The binder covered a largely hydrophobic patch on a glutaredoxin from Paenibacillaceae, formed by a short helical stretch and the more polar loops beside it. All structures were models, and every gain or loss in binding came from calculation, not experiment.

Target sequence: MTLSAKVEVFVDGSPRCEDVVRQVKELACSKCEVIVYNLNDPISIANMANKASDYGIENFPAVTINGKLVEIDKLKNVKASHS

Starting nanobody (VHH): DVQLVESGGGLVQAGGSLRLSCAASGFTFSTAEMYWGRQAPGKGREWVSGIVGRTGRIAYASSVKGRFTISRDNAKNTLYLQMNNLKPEDTALYYCVKVAFERNPDGSYSFKGTYWGQGTQVTVSS

Structure prediction before any mutation:
Amino acid sequence: MTLSAKVEVFVDGSPRCEDVVRQVKELACSKCEVIVYNLNDPISIANMANKASDYGIENFPAVTINGKLVEIDKLKNVKASHS
Amino acid sequence: DVQLVESGGGLVQAGGSLRLSCAASGFTFSTAEMYWGRQAPGKGREWVSGIVGRTGRIAYASSVKGRFTISRDNAKNTLYLQMNNLKPEDTALYYCVKVAFERNPDGSYSFKGTYWGQGTQVTVSS
């Protein structure tokens, strides 16, 4: 079991997606690598397409941890439970 | 139907130039994410250059930057790759590529796949 992770965030650059990026960076462990891919950048788009095919991602925005999809709505729900 | 038809490949001596063309149909070309890819003998596929249809932003692989120029003519639904100062290591099958991200009504995006043409051969002799 790994105590560090590769966290990949797949976004479109909209304000709501920027909130997803901030939430992921706040929740990621200090040793986690966080990589953001953006539909506004040709290099990111190519990487997103390759990753989508490899990981089986059909919809964006998306977040993966070590190549496995994570439900974004559950991240927001965890925050709500701490109030 | 997405159709991508490359042309303009051939045999050229090192230092020479070629211009590749890709005739595209079956989708809205002006907003599409379009790429040139290539595959050298015995090697995997590599991205050469891309353009984001919505913004016009362009990127190049480091191995071709300064020598290759991607462009498009939206009125002709045609993608181009101008290749200058060609080297033997540029020898490859060159592909026109469409990366399909479609916006859903709720603002999310669906990934519909990556479409490759049949390719056009570029051979650079020393």

Residues are numbered sequentially along each chain, not by an antibody scheme. Mutations always refer to the binder, and each design was compared with its parent, the best design up to that point.

The first design was Tyr35→Val/Phe101→Tyr/Gly107→Asn. Tyr35 in CDR1 lay against target Pro42, Ile45 and Ala46 and hydrogen-bonded to the Pro42 backbone. In CDR3, Phe101 contacted target Leu39, Ile45, Met48 and Phe60, while Gly107 grazed Asp12. The combination was predicted to impair binding. Val35 no longer reached Pro42, and Tyr101 lost Ile45 and Met48, perhaps because its hydroxyl suited this nonpolar patch poorly.

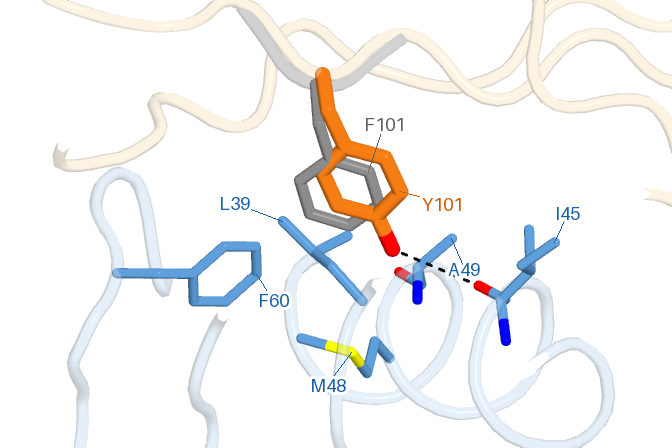
Phe101→Tyr near target Leu39, Ile45, Met48 and Phe60, with the old side chain gray, the new one orange and target residues blue. Here and below, any dashes link polar atoms that lie close in one sampled model; the discussion ignores those that don't recur across predictions.

In Val52→Tyr/Val99→Ile/Phe111→Arg, both valines had touched target Ile45, and Val52 in CDR2 also met Asp41 and Pro42. Phe111 in CDR3 had rested on target Ala49, Ala52 and Phe60, with a backbone hydrogen bond to Glu58. Predicted binding was severely impaired, and no reliable complex emerged. Crowding around Ile45 or a charge on the alanine surface could have been responsible.

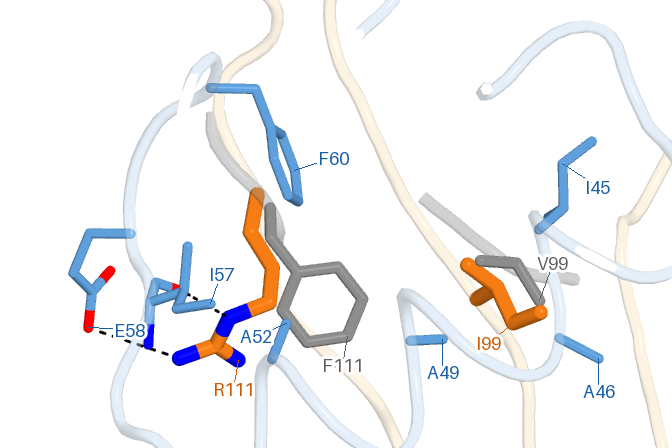
Phe111→Arg and Val99→Ile beside target Ile45, Ala49, Ala52 and Phe60.

Arg57→Gln/Tyr109→Val/Ser110→Val came next. Arg57 touched target Pro42, Ser110 hydrogen-bonded to Asn59, and Tyr109 lay against Asp12 and Leu39 while pairing its backbone with that of Phe60. These mutations were predicted to impair binding. Gln57 and Val109 retained the old contacts, but Val110 lacked a hydroxyl for Asn59, and binder Arg54 lost a hydrogen bond to the target Leu39 backbone. The missing polar bonds offered a plausible explanation.

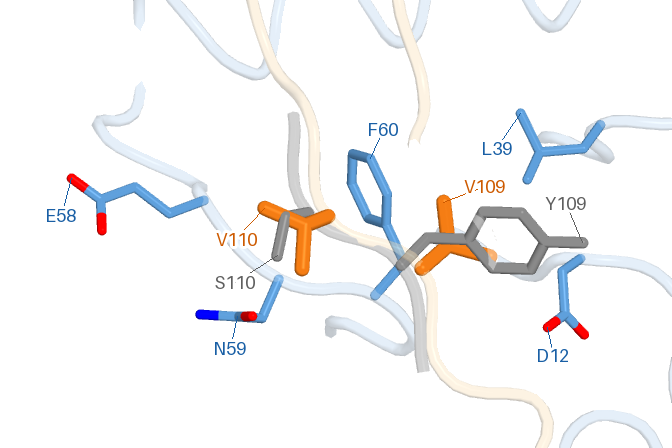
Tyr109→Val and Ser110→Val with target Asp12, Leu39, Asn59 and Phe60.

Tyr35→His/Phe111→Trp exchanged the rings facing target Pro42 and Ala49, respectively. Predicted binding was essentially unchanged, and the parent was kept. His35 gave up the hydrogen bond and the Ala46 contact, whereas Trp111 extended to target Ser53. Either the effects offset each other or both rings were tolerated.

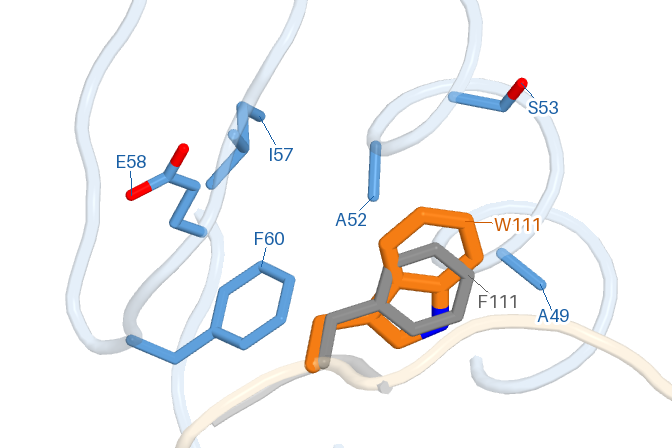
Phe111→Trp against target Ala49, Ala52, Ser53 and Phe60.

Ile58→Pro/Phe101→Ser altered a CDR2 residue that only brushed target Pro42, along with the ring lying among Leu39, Ile45, Met48 and Phe60. The pair was predicted to impair binding greatly and gave no dependable binding mode. Serine probably left the hydrophobic patch unfilled, although proline may also have distorted the binder's strand.

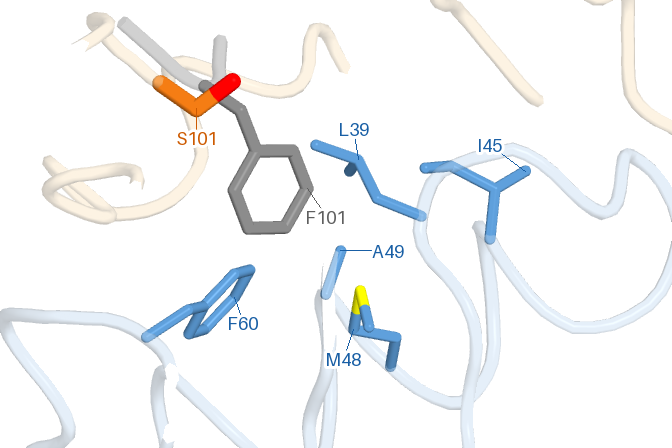
Phe101→Ser facing target Leu39, Ile45, Met48 and Phe60.

Glu33→His/Arg103→Glu/Phe111→Tyr changed a CDR1 acid lying on target Ile45, a CDR3 residue without a stable contact, and the ring over Ala49, Ala52 and Phe60. This design was predicted to improve binding and became the parent. His33 stayed on Ile45, and Tyr111 kept both alanines but left Phe60. Framework Trp47 gained target Pro42 and Ile43, while Tyr35 retained only Ala46. Removing a charge from beside Ile45 may have helped, but no mutation was tested alone.

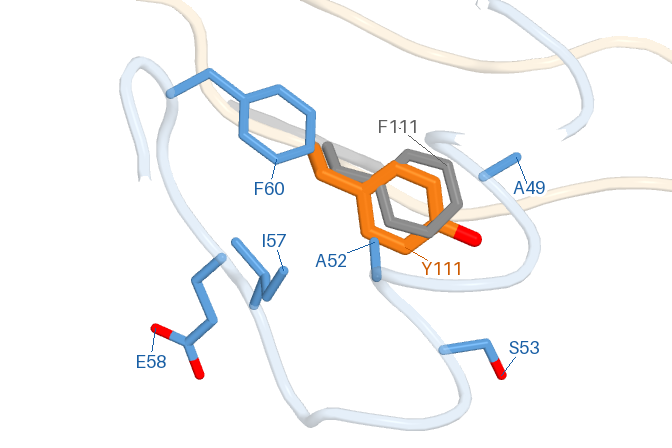
Phe111→Tyr near target Ala49, Ala52, Glu58 and Phe60.

Gly50→Leu/Tyr111→Phe added a side chain at a CDR2 position just within reach of target Pro42 and removed the hydroxyl from the ring over Ala49 and Ala52. The model predicted impaired binding. Leu50 reached target Ile45 and Phe111 regained Phe60, though binder Trp47 lost Pro42. The contacts did not readily explain the decline.

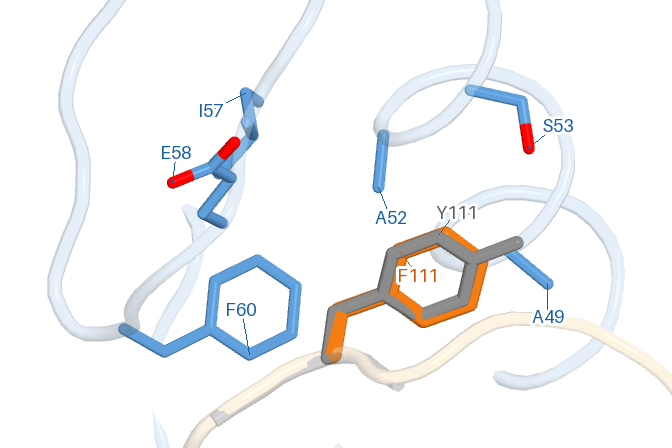
Tyr111→Phe alongside target Ala49, Ala52 and Phe60.

Val99→Trp/Tyr109→Met replaced a small CDR3 side chain on target Ile45 and Ala49 and the ring next to Asp12 and Leu39. A major impairment of binding was predicted, with no credible placement of the nanobody. Tryptophan may have been too bulky against the helix, and loss of the tyrosine could have contributed.

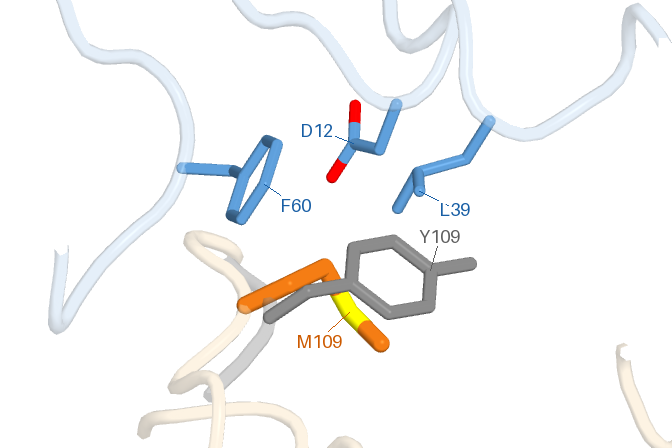
Tyr109→Met beside target Asp12, Leu39 and Phe60.

Before Tyr35→Thr/Ser108→Trp/Ser110→Thr, Tyr35 touched target Ala46, Ser108 skimmed Arg16, Phe60 and Pro61, and Ser110 bonded to Asn59. The three mutations were predicted to impair binding. Trp108 spread over those same neighbors and target Ile72, and Thr110 preserved the hydrogen bond, but Thr35 made no lasting contact. Extra packing at the rim apparently did not compensate for the loss at the helix.

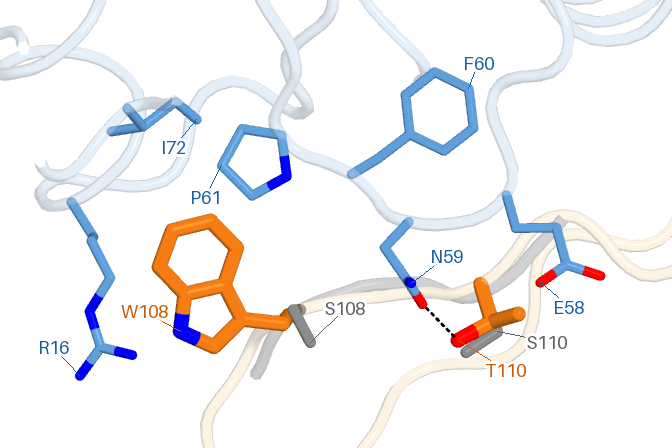
Ser108→Trp and Ser110→Thr with target Arg16, Asn59, Phe60, Pro61 and Ile72.

Thr31→Lys/Glu103→Arg involved residues in CDR1 and CDR3 that had no consistent contact with the target. Binding was predicted to improve, and both mutations were carried forward. Lys31 remained unengaged, while the restored Arg103 formed a salt bridge with target Asp12. Replacing a like charge with an opposite one near this acid was a likely benefit, although the same arginine had made no stable contact in the starting design.

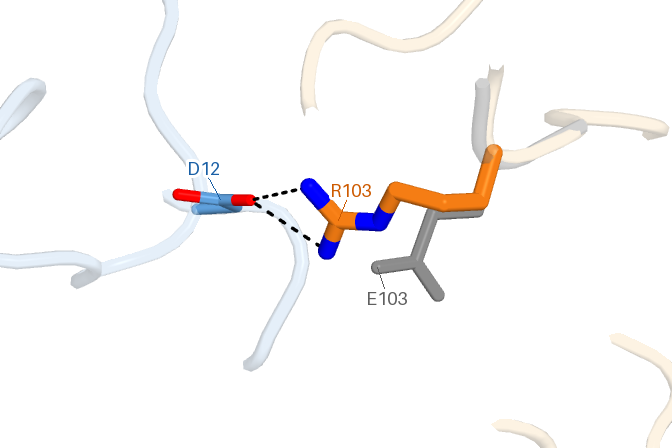
Glu103→Arg and target Asp12.

Tyr109→Gln/Tyr111→Trp followed. In the new parent, Tyr109 hydrogen-bonded to the target Val11 backbone and contacted Asp12, Leu39, Met48 and Phe60, while Tyr111 covered Ala49, Ala52 and Phe60. The prediction was for impaired binding. Gln109 hydrogen-bonded to Asp12 but lost Val11 and Met48, Trp111 traded Phe60 for Ser53, and binder Phe101 left Met48. Thinner coverage of the hydrophobic patch probably outweighed the new bond.

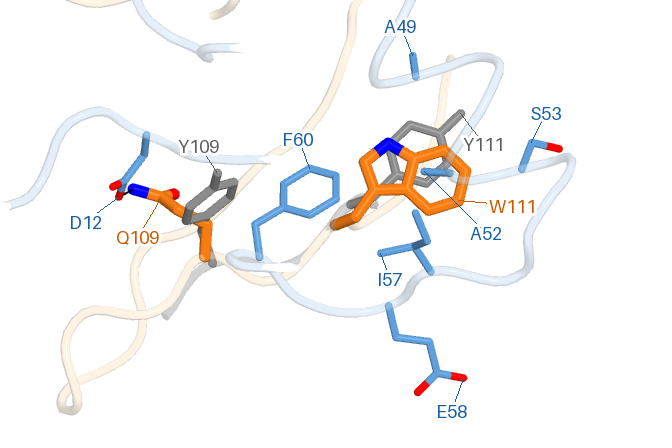
Tyr109→Gln and Tyr111→Trp near target Asp12, Ala49, Ala52, Ser53 and Phe60.

Tyr35→Phe/Arg57→Gly/Phe101→Ile changed residues that touched target Ala46, Pro42 and the Leu39, Met48 and Phe60 cluster, respectively. Together they were predicted to improve binding, making this design the parent. Phe35 settled on Pro42 and Ile45, Ile101 contacted Leu39, Ile45 and Met48, and Gly57 hardly reached Pro42. Binder Trp47 moved away from Pro42 and Ile43 and hydrogen-bonded to target Asn50 and the Ala46 backbone. A closer nonpolar fit around Ile45, together with these bonds, may have accounted for the gain.

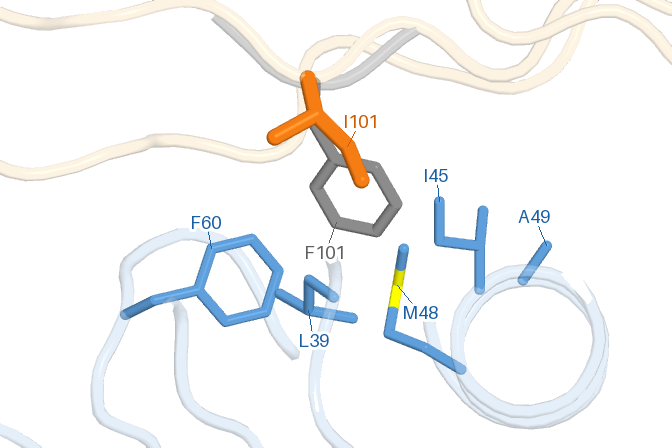
Phe101→Ile among target Leu39, Ile45, Met48 and Phe60.

Ile101→Val/Ser110→Arg/Tyr111→His shortened the side chain on target Leu39, Ile45 and Met48, replaced the partner of Asn59, and altered the ring now contacting Met48, Ala52, Glu58 and Phe60. It was predicted to impair binding sharply, and no convincing complex was obtained. Reduced hydrophobic bulk and loss of the serine hydroxyl were both possible causes.

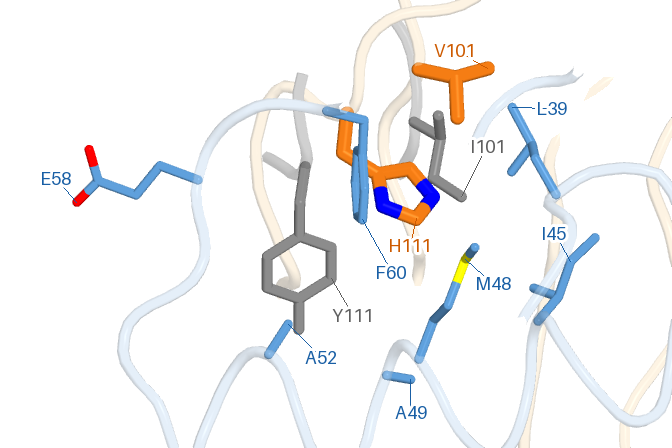
Tyr111→His and Ile101→Val with target Leu39, Ile45, Met48, Ala52 and Phe60.

In Val52→Asn/Tyr111→Phe, the valine had rested on target Asn40, Asp41 and Pro42, and the tyrosine had spanned Met48 to Phe60. Binding was predicted to be strongly impaired. Asn52 hydrogen-bonded to the target backbone at Leu39 and Asn40, but Phe111 lost Met48 and Phe60, and binder Ile101 lost Ile45 and Met48. The new bonds may not have repaid the cost of burying an amide and loosening the hydrophobic core.

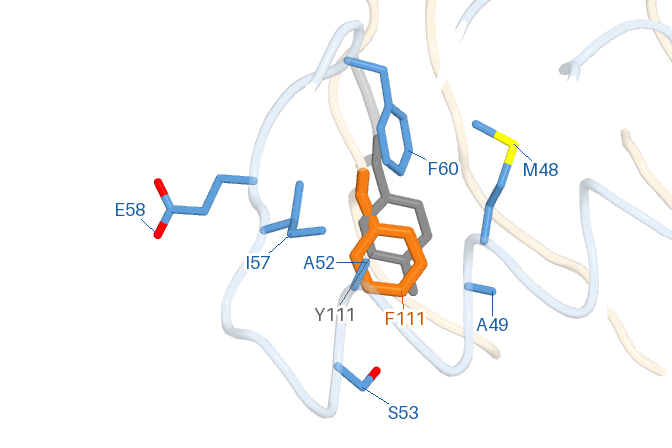
Tyr111→Phe beside target Met48, Ala49, Ala52 and Phe60.

Tyr109→Leu/Tyr111→Leu substituted the ring on target Asp12 and the ring on Met48, Ala52, Glu58 and Phe60. The calculation predicted a large impairment of binding. Both backbone hydrogen bonds survived, and Leu109 added Leu39 and Phe60, but Leu111 packed only against Met48. Binder Trp47 also lost its bond to target Asn50. Leucine at 111 seemed unable to cover the shallow surface as a flat ring did.

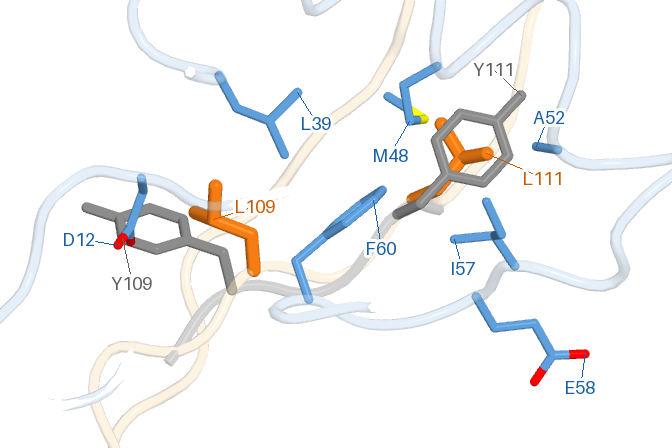
Tyr109→Leu and Tyr111→Leu near target Asp12, Leu39, Met48, Ala52 and Phe60.

Phe35→Ala/Tyr109→Arg/Tyr111→Phe changed the same two tyrosines along with the ring on target Pro42 and Ile45. This design was predicted to impair binding heavily and could not be positioned with confidence. Alanine likely left a gap over the helix, and any attraction between Arg109 and target Asp12 appeared insufficient.

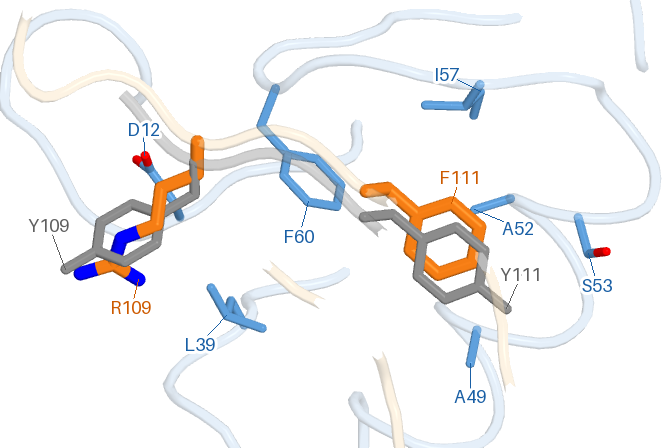
Tyr109→Arg and Tyr111→Phe with target Asp12, Leu39, Ala52 and Phe60.

Ser108→Gln/Tyr109→Asn replaced a serine in marginal contact with target Asp12 and Phe60 and the tyrosine lying on Asp12. Predicted binding was markedly impaired. Gln108 hydrogen-bonded to the Phe60 backbone and Asn109 to Asp12, but binder Trp47 lost its bonds to target Ala46 and Asn50. The amides may have gained little over their interactions with water, while loss of the ring shifted the interface.

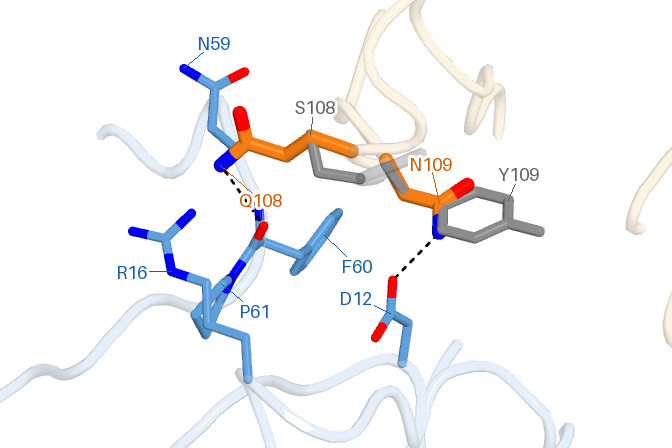
Ser108→Gln and Tyr109→Asn near target Asp12, Asn59 and Phe60.

The best design overall carried Thr31→Lys/Glu33→His/Tyr35→Phe/Arg57→Gly/Phe101→Ile/Phe111→Tyr, with Arg103 back as it began. It was predicted to improve binding greatly over the starting nanobody, and its interface was modelled with confidence.

Final sequence: DVQLVESGGGLVQAGGSLRLSCAASGFTFSKAHMFWGRQAPGKGREWVSGIVGRTGGIAYASSVKGRFTISRDNAKNTLYLQMNNLKPEDTALYYCVKVAIERNPDGSYSYKGTYWGQGTQVTVSS

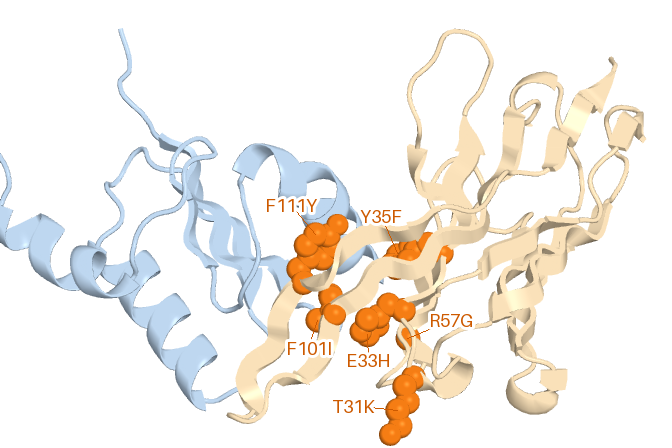
The final complex, with the target pale blue, the binder pale orange and side chains that differ from the start as orange spheres.

The predictions favored close, uncharged packing around target Pro42, Ile45 and Met48, supplied by binder His33, Phe35, Val52, Val99 and Ile101. Framework Trp47 added hydrogen bonds to target Ala46 and Asn50. Along the target loop, they favored backbone pairing of binder Tyr109 with Phe60 and Tyr111 with Glu58, with a small hydroxyl side chain at 110 for Asn59. Position 111 appeared to need a large aromatic ring, preferably tyrosine. Arginine at 103 suited the region near target Asp12, although its salt bridge was absent from the final model.

The predictions disfavored small side chains at 35 and 101, enlargement at 50 and 99, and every replacement tried for Val52 or Tyr109. New hydrogen bonds or rim contacts did not rescue designs that gave up central packing. Because mutations were always combined, these preferences remained inferences about individual positions.